A glycine that follows a pair of closely spaced cysteines marks the loop at the centre of this site on a CENP-V/GFA domain-containing protein from Gammaproteobacteria. The binder was a nanobody (VHH), and both chains were numbered sequentially, without an antibody numbering scheme. All structures and binding changes described here were computed by a model, and none was measured.

Target sequence: MNDTTLDNNQQEEAIQGSCLCGAVTYQYTGEPKGFQYCHCSRCQKVSGSAHGSIMFVKPEQFSWLSGEALVHRFEVPEAKFYASCFCSNCGSSLPWEVKGANNIAIPAGTLDKDPGIKPRRNIFYDSKASWFESSGDLKCFSEGPERK

Starting nanobody: QVQLVESGGGVVQTGDSLMLSCTVSGHTESIYGMGWFRQTPRKQREFVAAIIVSNDVPIYGNSVKGRFTVSRDNAKNMVYLRMNSLKPEDTAVYFCAVIQDFGAPFGLESYYDYWGQGTQVTVSS

In the starting model, the binder's CDR3 lay along the target's L20–G22 loop and the strand residues Q16, T25 and S66, while Y32 of CDR1 hydrogen-bonded to the backbone of target C21. CDR2 met target A23, S66, L70 and N89, and the framework reached the target's W64–E68 stretch. Every swap was made in the binder, and each design was built on and compared with the best so far, called the parent.

Design 1 carried P58E in CDR2, and predicted binding was stronger. Proline and glutamate both only grazed target L70, so the contacts did not explain the gain. This design became the parent.

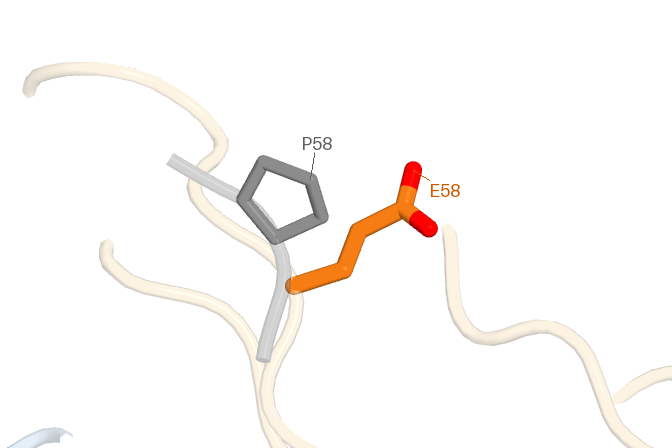
P58E, with no target residue near enough to draw; in close-ups the old side chain is gray, the new one orange and target residues blue. Throughout, dashed lines are the polar contacts of just the one model drawn; the text goes by what most predictions agree on, which may be fewer bonds.

Design 2 combined N55R in CDR2 with F102T, P105A and L108V in CDR3, and predicted affinity was far lower. R55 lost the asparagine's hydrogen bond to target N89, and T102 hardly reached target L20, against which the phenylalanine had rested. A105 still met target T25, whereas V108 kept target Q16 but lost T25. The lost bond and reduced nonpolar contact may both have contributed, and the parent was retained.

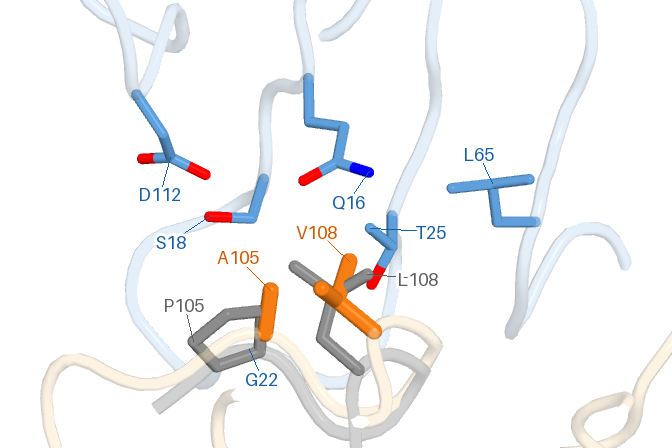
P105A and L108V with target Q16, S18, G22, T25, L65 and D112.

With I59Y in CDR2 and G103I, F106L and G107L in CDR3, design 3 was much less likely to bind, by the model. It could not be placed reliably on the target. In the parent, I59 had lain against target A23 and S66, G103 had skimmed target C19–G22, F106 had rested on target G22, and the backbone of G107 had bonded to target T25 and S66. Three positions became bulkier at once, so crowding was plausible, though no single swap could be blamed.

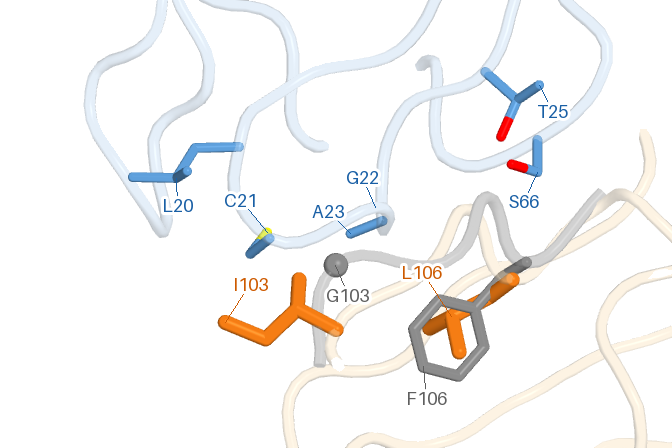
G103I and F106L, laid onto the parent's pose, with target L20–A23, T25 and S66.

Design 4 contained only G107I and was predicted to bind far more weakly. No dependable pose emerged. Glycine permits close backbone approach and unusual backbone angles, and in this parent a branched side chain may have disrupted the hydrogen bonds to target T25 and S66. The swap was not kept.

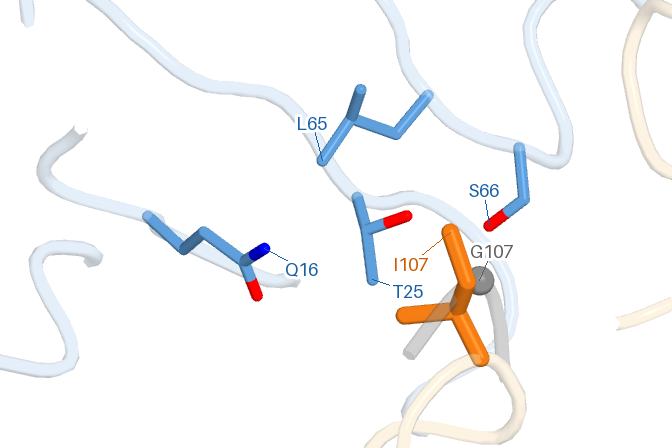
G107I with target Q16, T25, L65 and S66.

Design 5 joined E29S in CDR1 to D101Q, A104P and G107I in CDR3, and predicted affinity was higher. Positions 29 and 101 had no stable target contact before or after, and P104 brushed target G22 where alanine had brushed C21 and G22. I107 exchanged the glycine's hydrogen bonds for packing against target T25 and L65, whose methyl groups suit an aliphatic partner. Elsewhere, binder N62 gained a backbone hydrogen bond with target L65 and F102 reached target C21, while I59 left target S66 and L108 lost its packing against target Q16 and T25.

Because G107I alone had been so unfavorable in the model, its companions evidently changed how it was accommodated. Proline may have reshaped the loop, or the removal of two negative charges may have helped, but neither effect was isolated. All four swaps passed into the new parent.

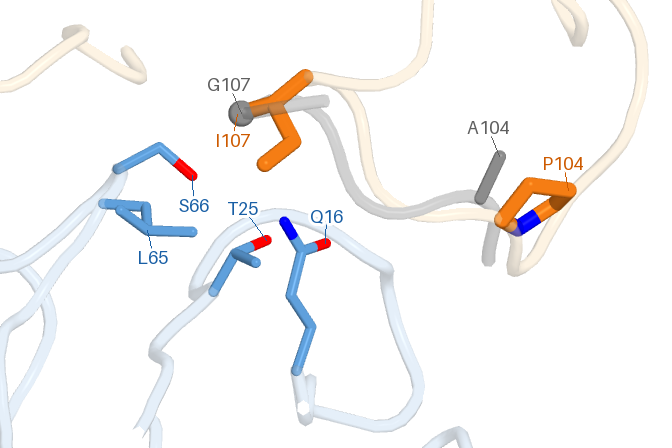
G107I and A104P with target Q16, T25, L65 and S66.

Predicted binding was weaker for design 6, which carried F106M. Methionine preserved both the backbone hydrogen bond and the packing with target G22, and binder I59 and I107 even gained contact with target S66. The contacts therefore did not account for the loss, although a flat ring may cover a glycine better than a flexible chain does. F106 stayed.

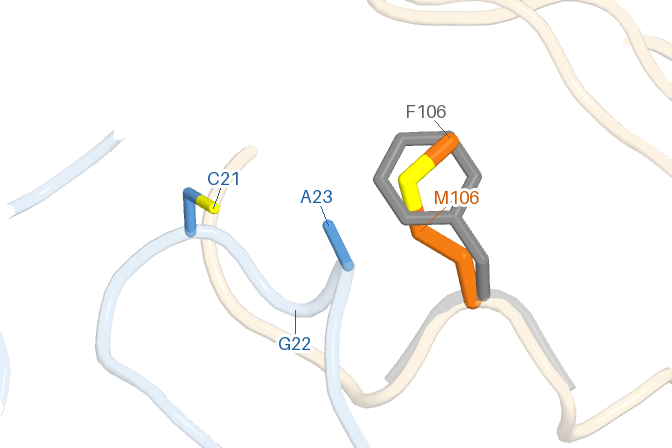
F106M with target C21, G22 and A23.

The single swap I59F left design 7 much less likely to bind, by the model. Isoleucine had sat against target A23, and with phenylalanine no reliable complex was found. Both residues are hydrophobic, which suggested that shape mattered at this CDR2 position. The parent kept I59.

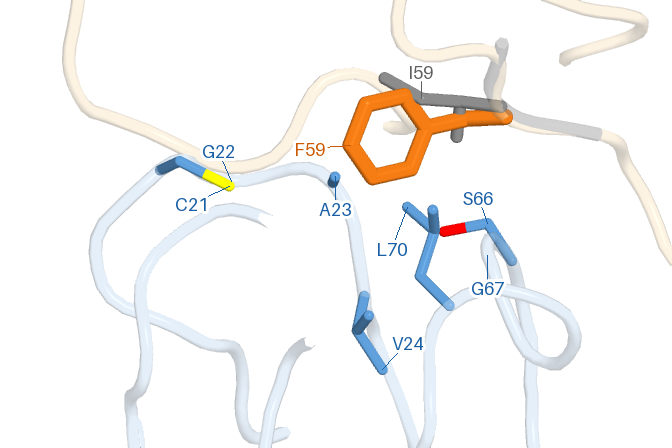
I59F, laid onto the parent's pose, with target C21–V24, S66, G67 and L70.

Design 8 introduced Y111N in CDR3, and predicted affinity was essentially unchanged. Neither residue engaged the target steadily, and a new contact between binder I107 and target S66 brought no evident benefit. The swap was not carried forward.

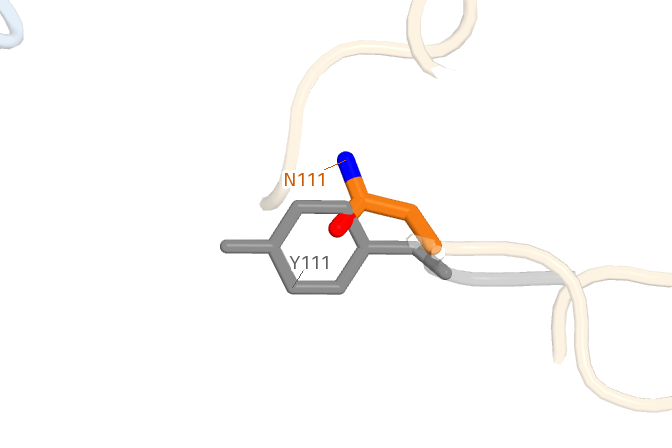
Y111N, with no target residue near enough to draw.

Design 9, with I99K, was predicted to bind much more weakly. It had no credible pose, even though I99 had made no lasting target contact. This residue lies at the base of CDR3, where a charge might disturb the packing that supports the loop. Isoleucine was retained.

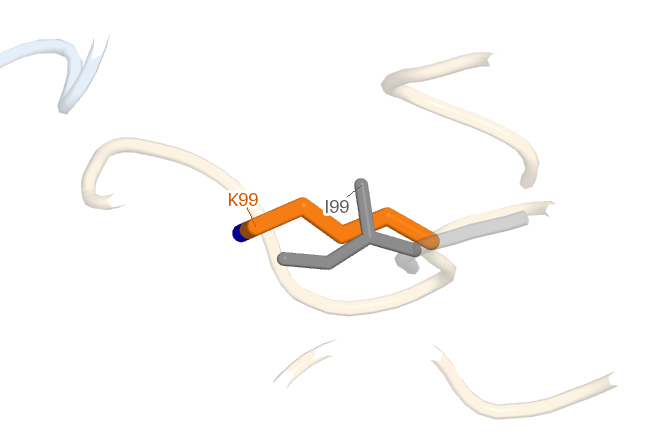
I99K, laid onto the parent's pose, with no target residue near enough to draw.

L108N, in design 10, left predicted binding about the same. In this parent the leucine only grazed target Q16, so little was apparently given up when asparagine made no stable contact. The parent stood.

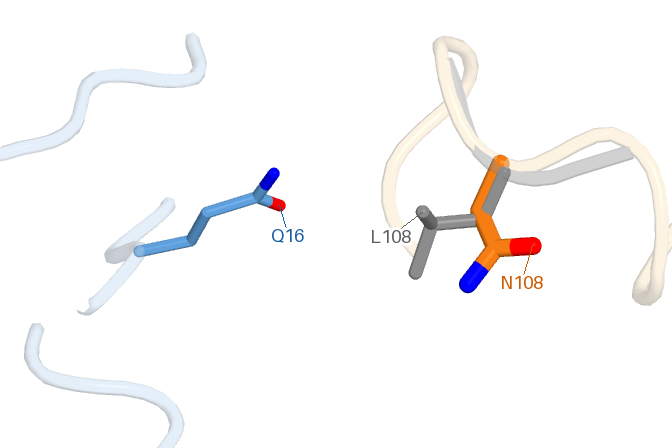
L108N with target Q16.

Design 11 made the CDR3 swaps G103M, P105H, F106T and I107T, and predicted affinity fell sharply. The model found no trustworthy placement. The swaps added bulk beside the target's C19–G22 loop, replaced a proline that in this parent lay against target S18, and put small polar residues where F106 and I107 had covered target G22, T25 and L65. Any of these could have been responsible, and none was kept.

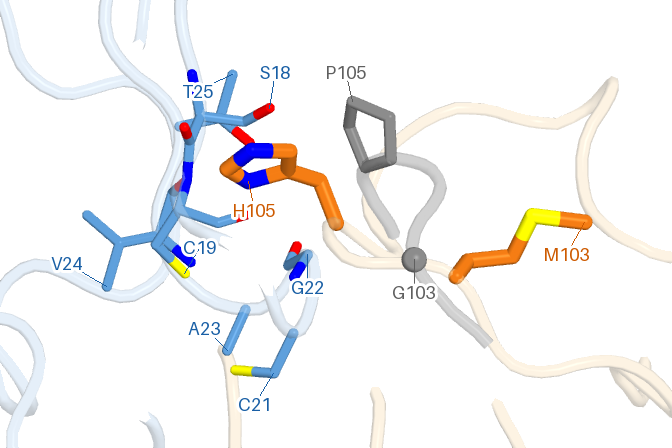
G103M and P105H, laid onto the parent's pose, with target S18, C19 and C21–T25.

For design 12, comprising Y32E, F102I, G103L and F106D, predicted binding was far weaker. Its pose was unresolved. All four original residues had faced the cysteine loop, with Y32 bonded to the backbone of target C21 and F102 lying on target L20 and C21. Three aromatic rings were removed, and two carboxylates were introduced where they would probably have been costly to bury. The parent was unchanged.

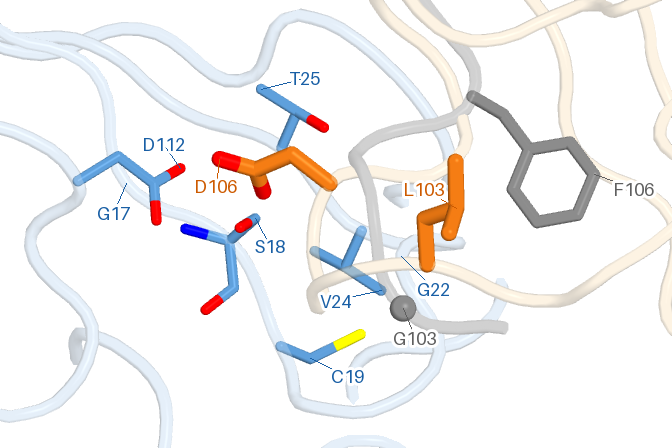
F106D and G103L, laid onto the parent's pose, with target G17–C19, G22, V24, T25 and D112.

Design 13 paired I52M and I59T in CDR2 with P105L and I107V in CDR3, and was much less likely to bind, by the model. Again no convincing complex formed. I52 had only skimmed target N89, but the other three residues had packed against target A23, S18, T25 and L65. Shortening two isoleucines and replacing the rigid proline may together have spoiled the fit, and the set was discarded.

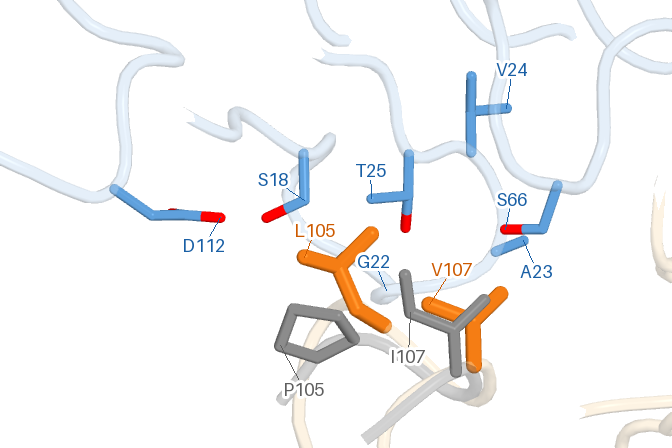
P105L and I107V, laid onto the parent's pose, with target S18, G22–T25, S66 and D112.

Predicted affinity was lower for design 14, which held I99M, Q101E, E109P and S110D. None of these CDR3 positions had a persistent target contact in either form. An indirect effect of added negative charge or altered loop shape was possible, but the contacts gave no explanation. The parent remained in place.

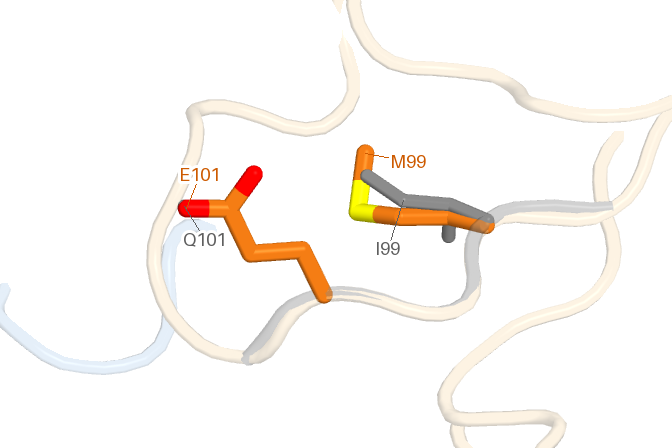
I99M and Q101E, with the parent laid onto the new pose and no target residue near enough to draw.

With P105S alone, design 15 was predicted to bind far more weakly. Proline had packed against target S18, whereas serine only brushed target G22 and T25, and the backbone bond between binder N62 and target L65 disappeared. The proline ring probably supplied both a compact contact and a restraint on the loop, and it was kept.

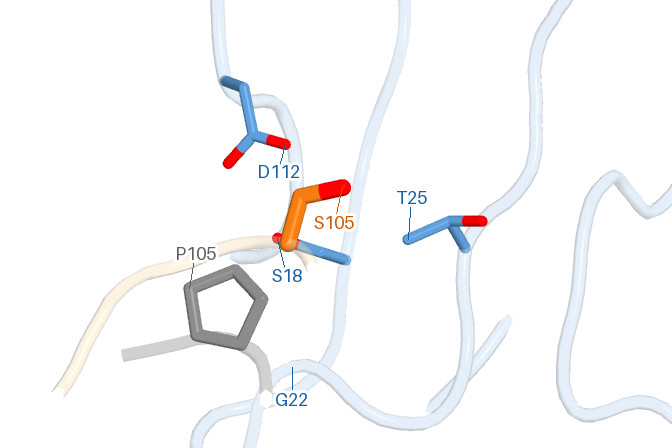
P105S with target S18, G22, T25 and D112.

Design 16 carried N55K, E58L, F102I and P104K, and predicted binding was weaker. K55 barely reached target N89, losing the hydrogen bond, and I102 no longer held target L20 or C21. L58 and K104 made only glancing contacts, as their predecessors had. As in design 2, positions 55 and 102 changed together, so their contributions could not be separated. The swaps were dropped.

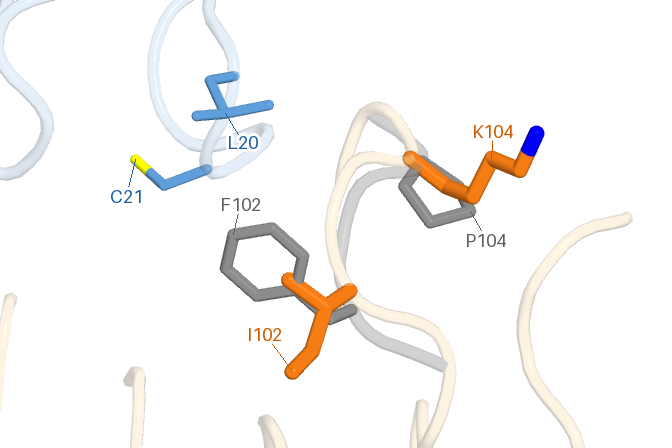
F102I and P104K with target L20 and C21.

Y32I, I59T, F102M and G103R together gave design 17 a much lower predicted affinity. No reliable pose was obtained. Isoleucine lacked the hydroxyl with which Y32 could bond to target C21, threonine offered less nonpolar surface to target A23, and methionine replaced the ring on target L20 and C21. Arginine may also have crowded the cysteine loop. The parent was retained.

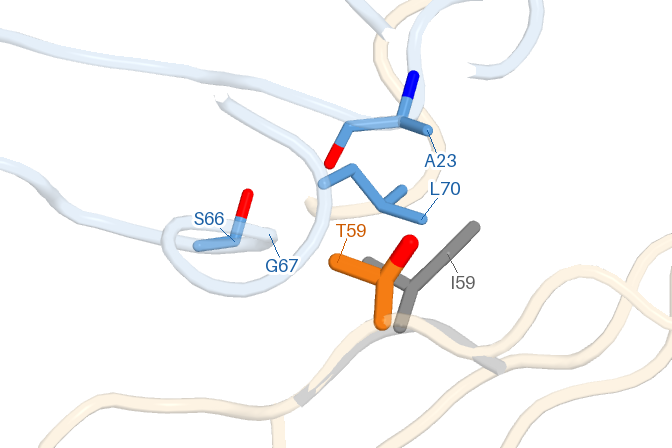
I59T, laid onto the parent's pose, with target A23, S66, G67 and L70.

Design 18 carried E109P and was about as likely to bind as the parent, by the model. Neither side chain contacted the target steadily. This suggested that E109P by itself had not caused the decline in design 14, and the swap was not adopted.

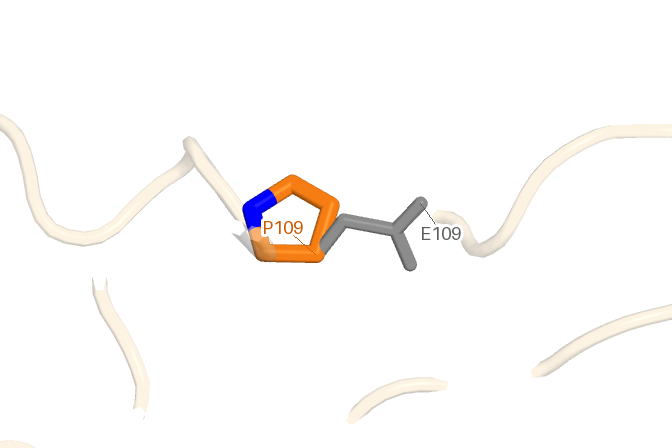
E109P, with no target residue near enough to draw.

The best overall was design 5, which differed from the start by E29S, P58E, D101Q, A104P and G107I. It was predicted to bind more tightly than the starting nanobody, and its interface was modelled with confidence.

Final nanobody: QVQLVESGGGVVQTGDSLMLSCTVSGHTSSIYGMGWFRQTPRKQREFVAAIIVSNDVEIYGNSVKGRFTVSRDNAKNMVYLRMNSLKPEDTAVYFCAVIQQFGPPFILESYYDYWGQGTQVTVSS

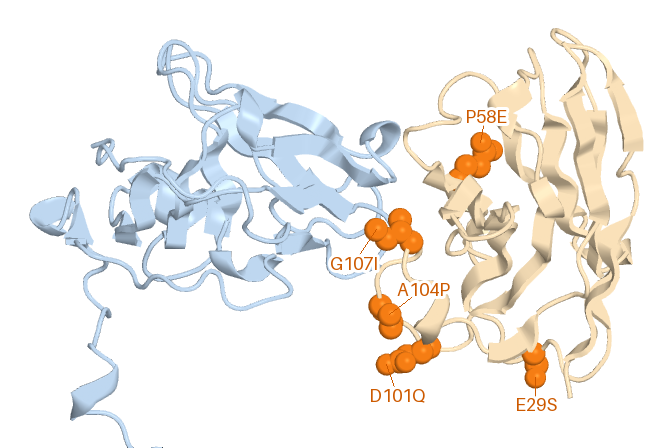
The final complex, with the target pale blue, the binder pale orange and side chains that differ from the start as orange spheres.

The predictions favored a binder that covered the target's cysteine loop with aromatic residues: F106 on G22, F102 on L20 and C21, and Y32 bonded to the C21 backbone. Beside these, they favored compact nonpolar residues, with P105 against target S18 and I59 against target A23. I107 suited target T25 and L65, but only alongside the swaps that accompanied it. Single swaps supported F106, P105 and I59, whereas the evidence for Y32, F102, G103 and the short amide of N55, bonded to target N89, came only from combinations. The rest of the modelled interface was not varied: binder F47 on target S66, V57 on target L70 and N89, backbone bonds from Y60 and N62 to target G67 and L65, and a salt bridge from K65 to target E68.

In the binder, the predictions disfavored phenylalanine at 59, serine at 105, methionine at 106 and lysine at 99, as well as every combination that enlarged G103. Positions 108, 109 and 111 each tolerated the single swap tried on the final design, without predicted gain.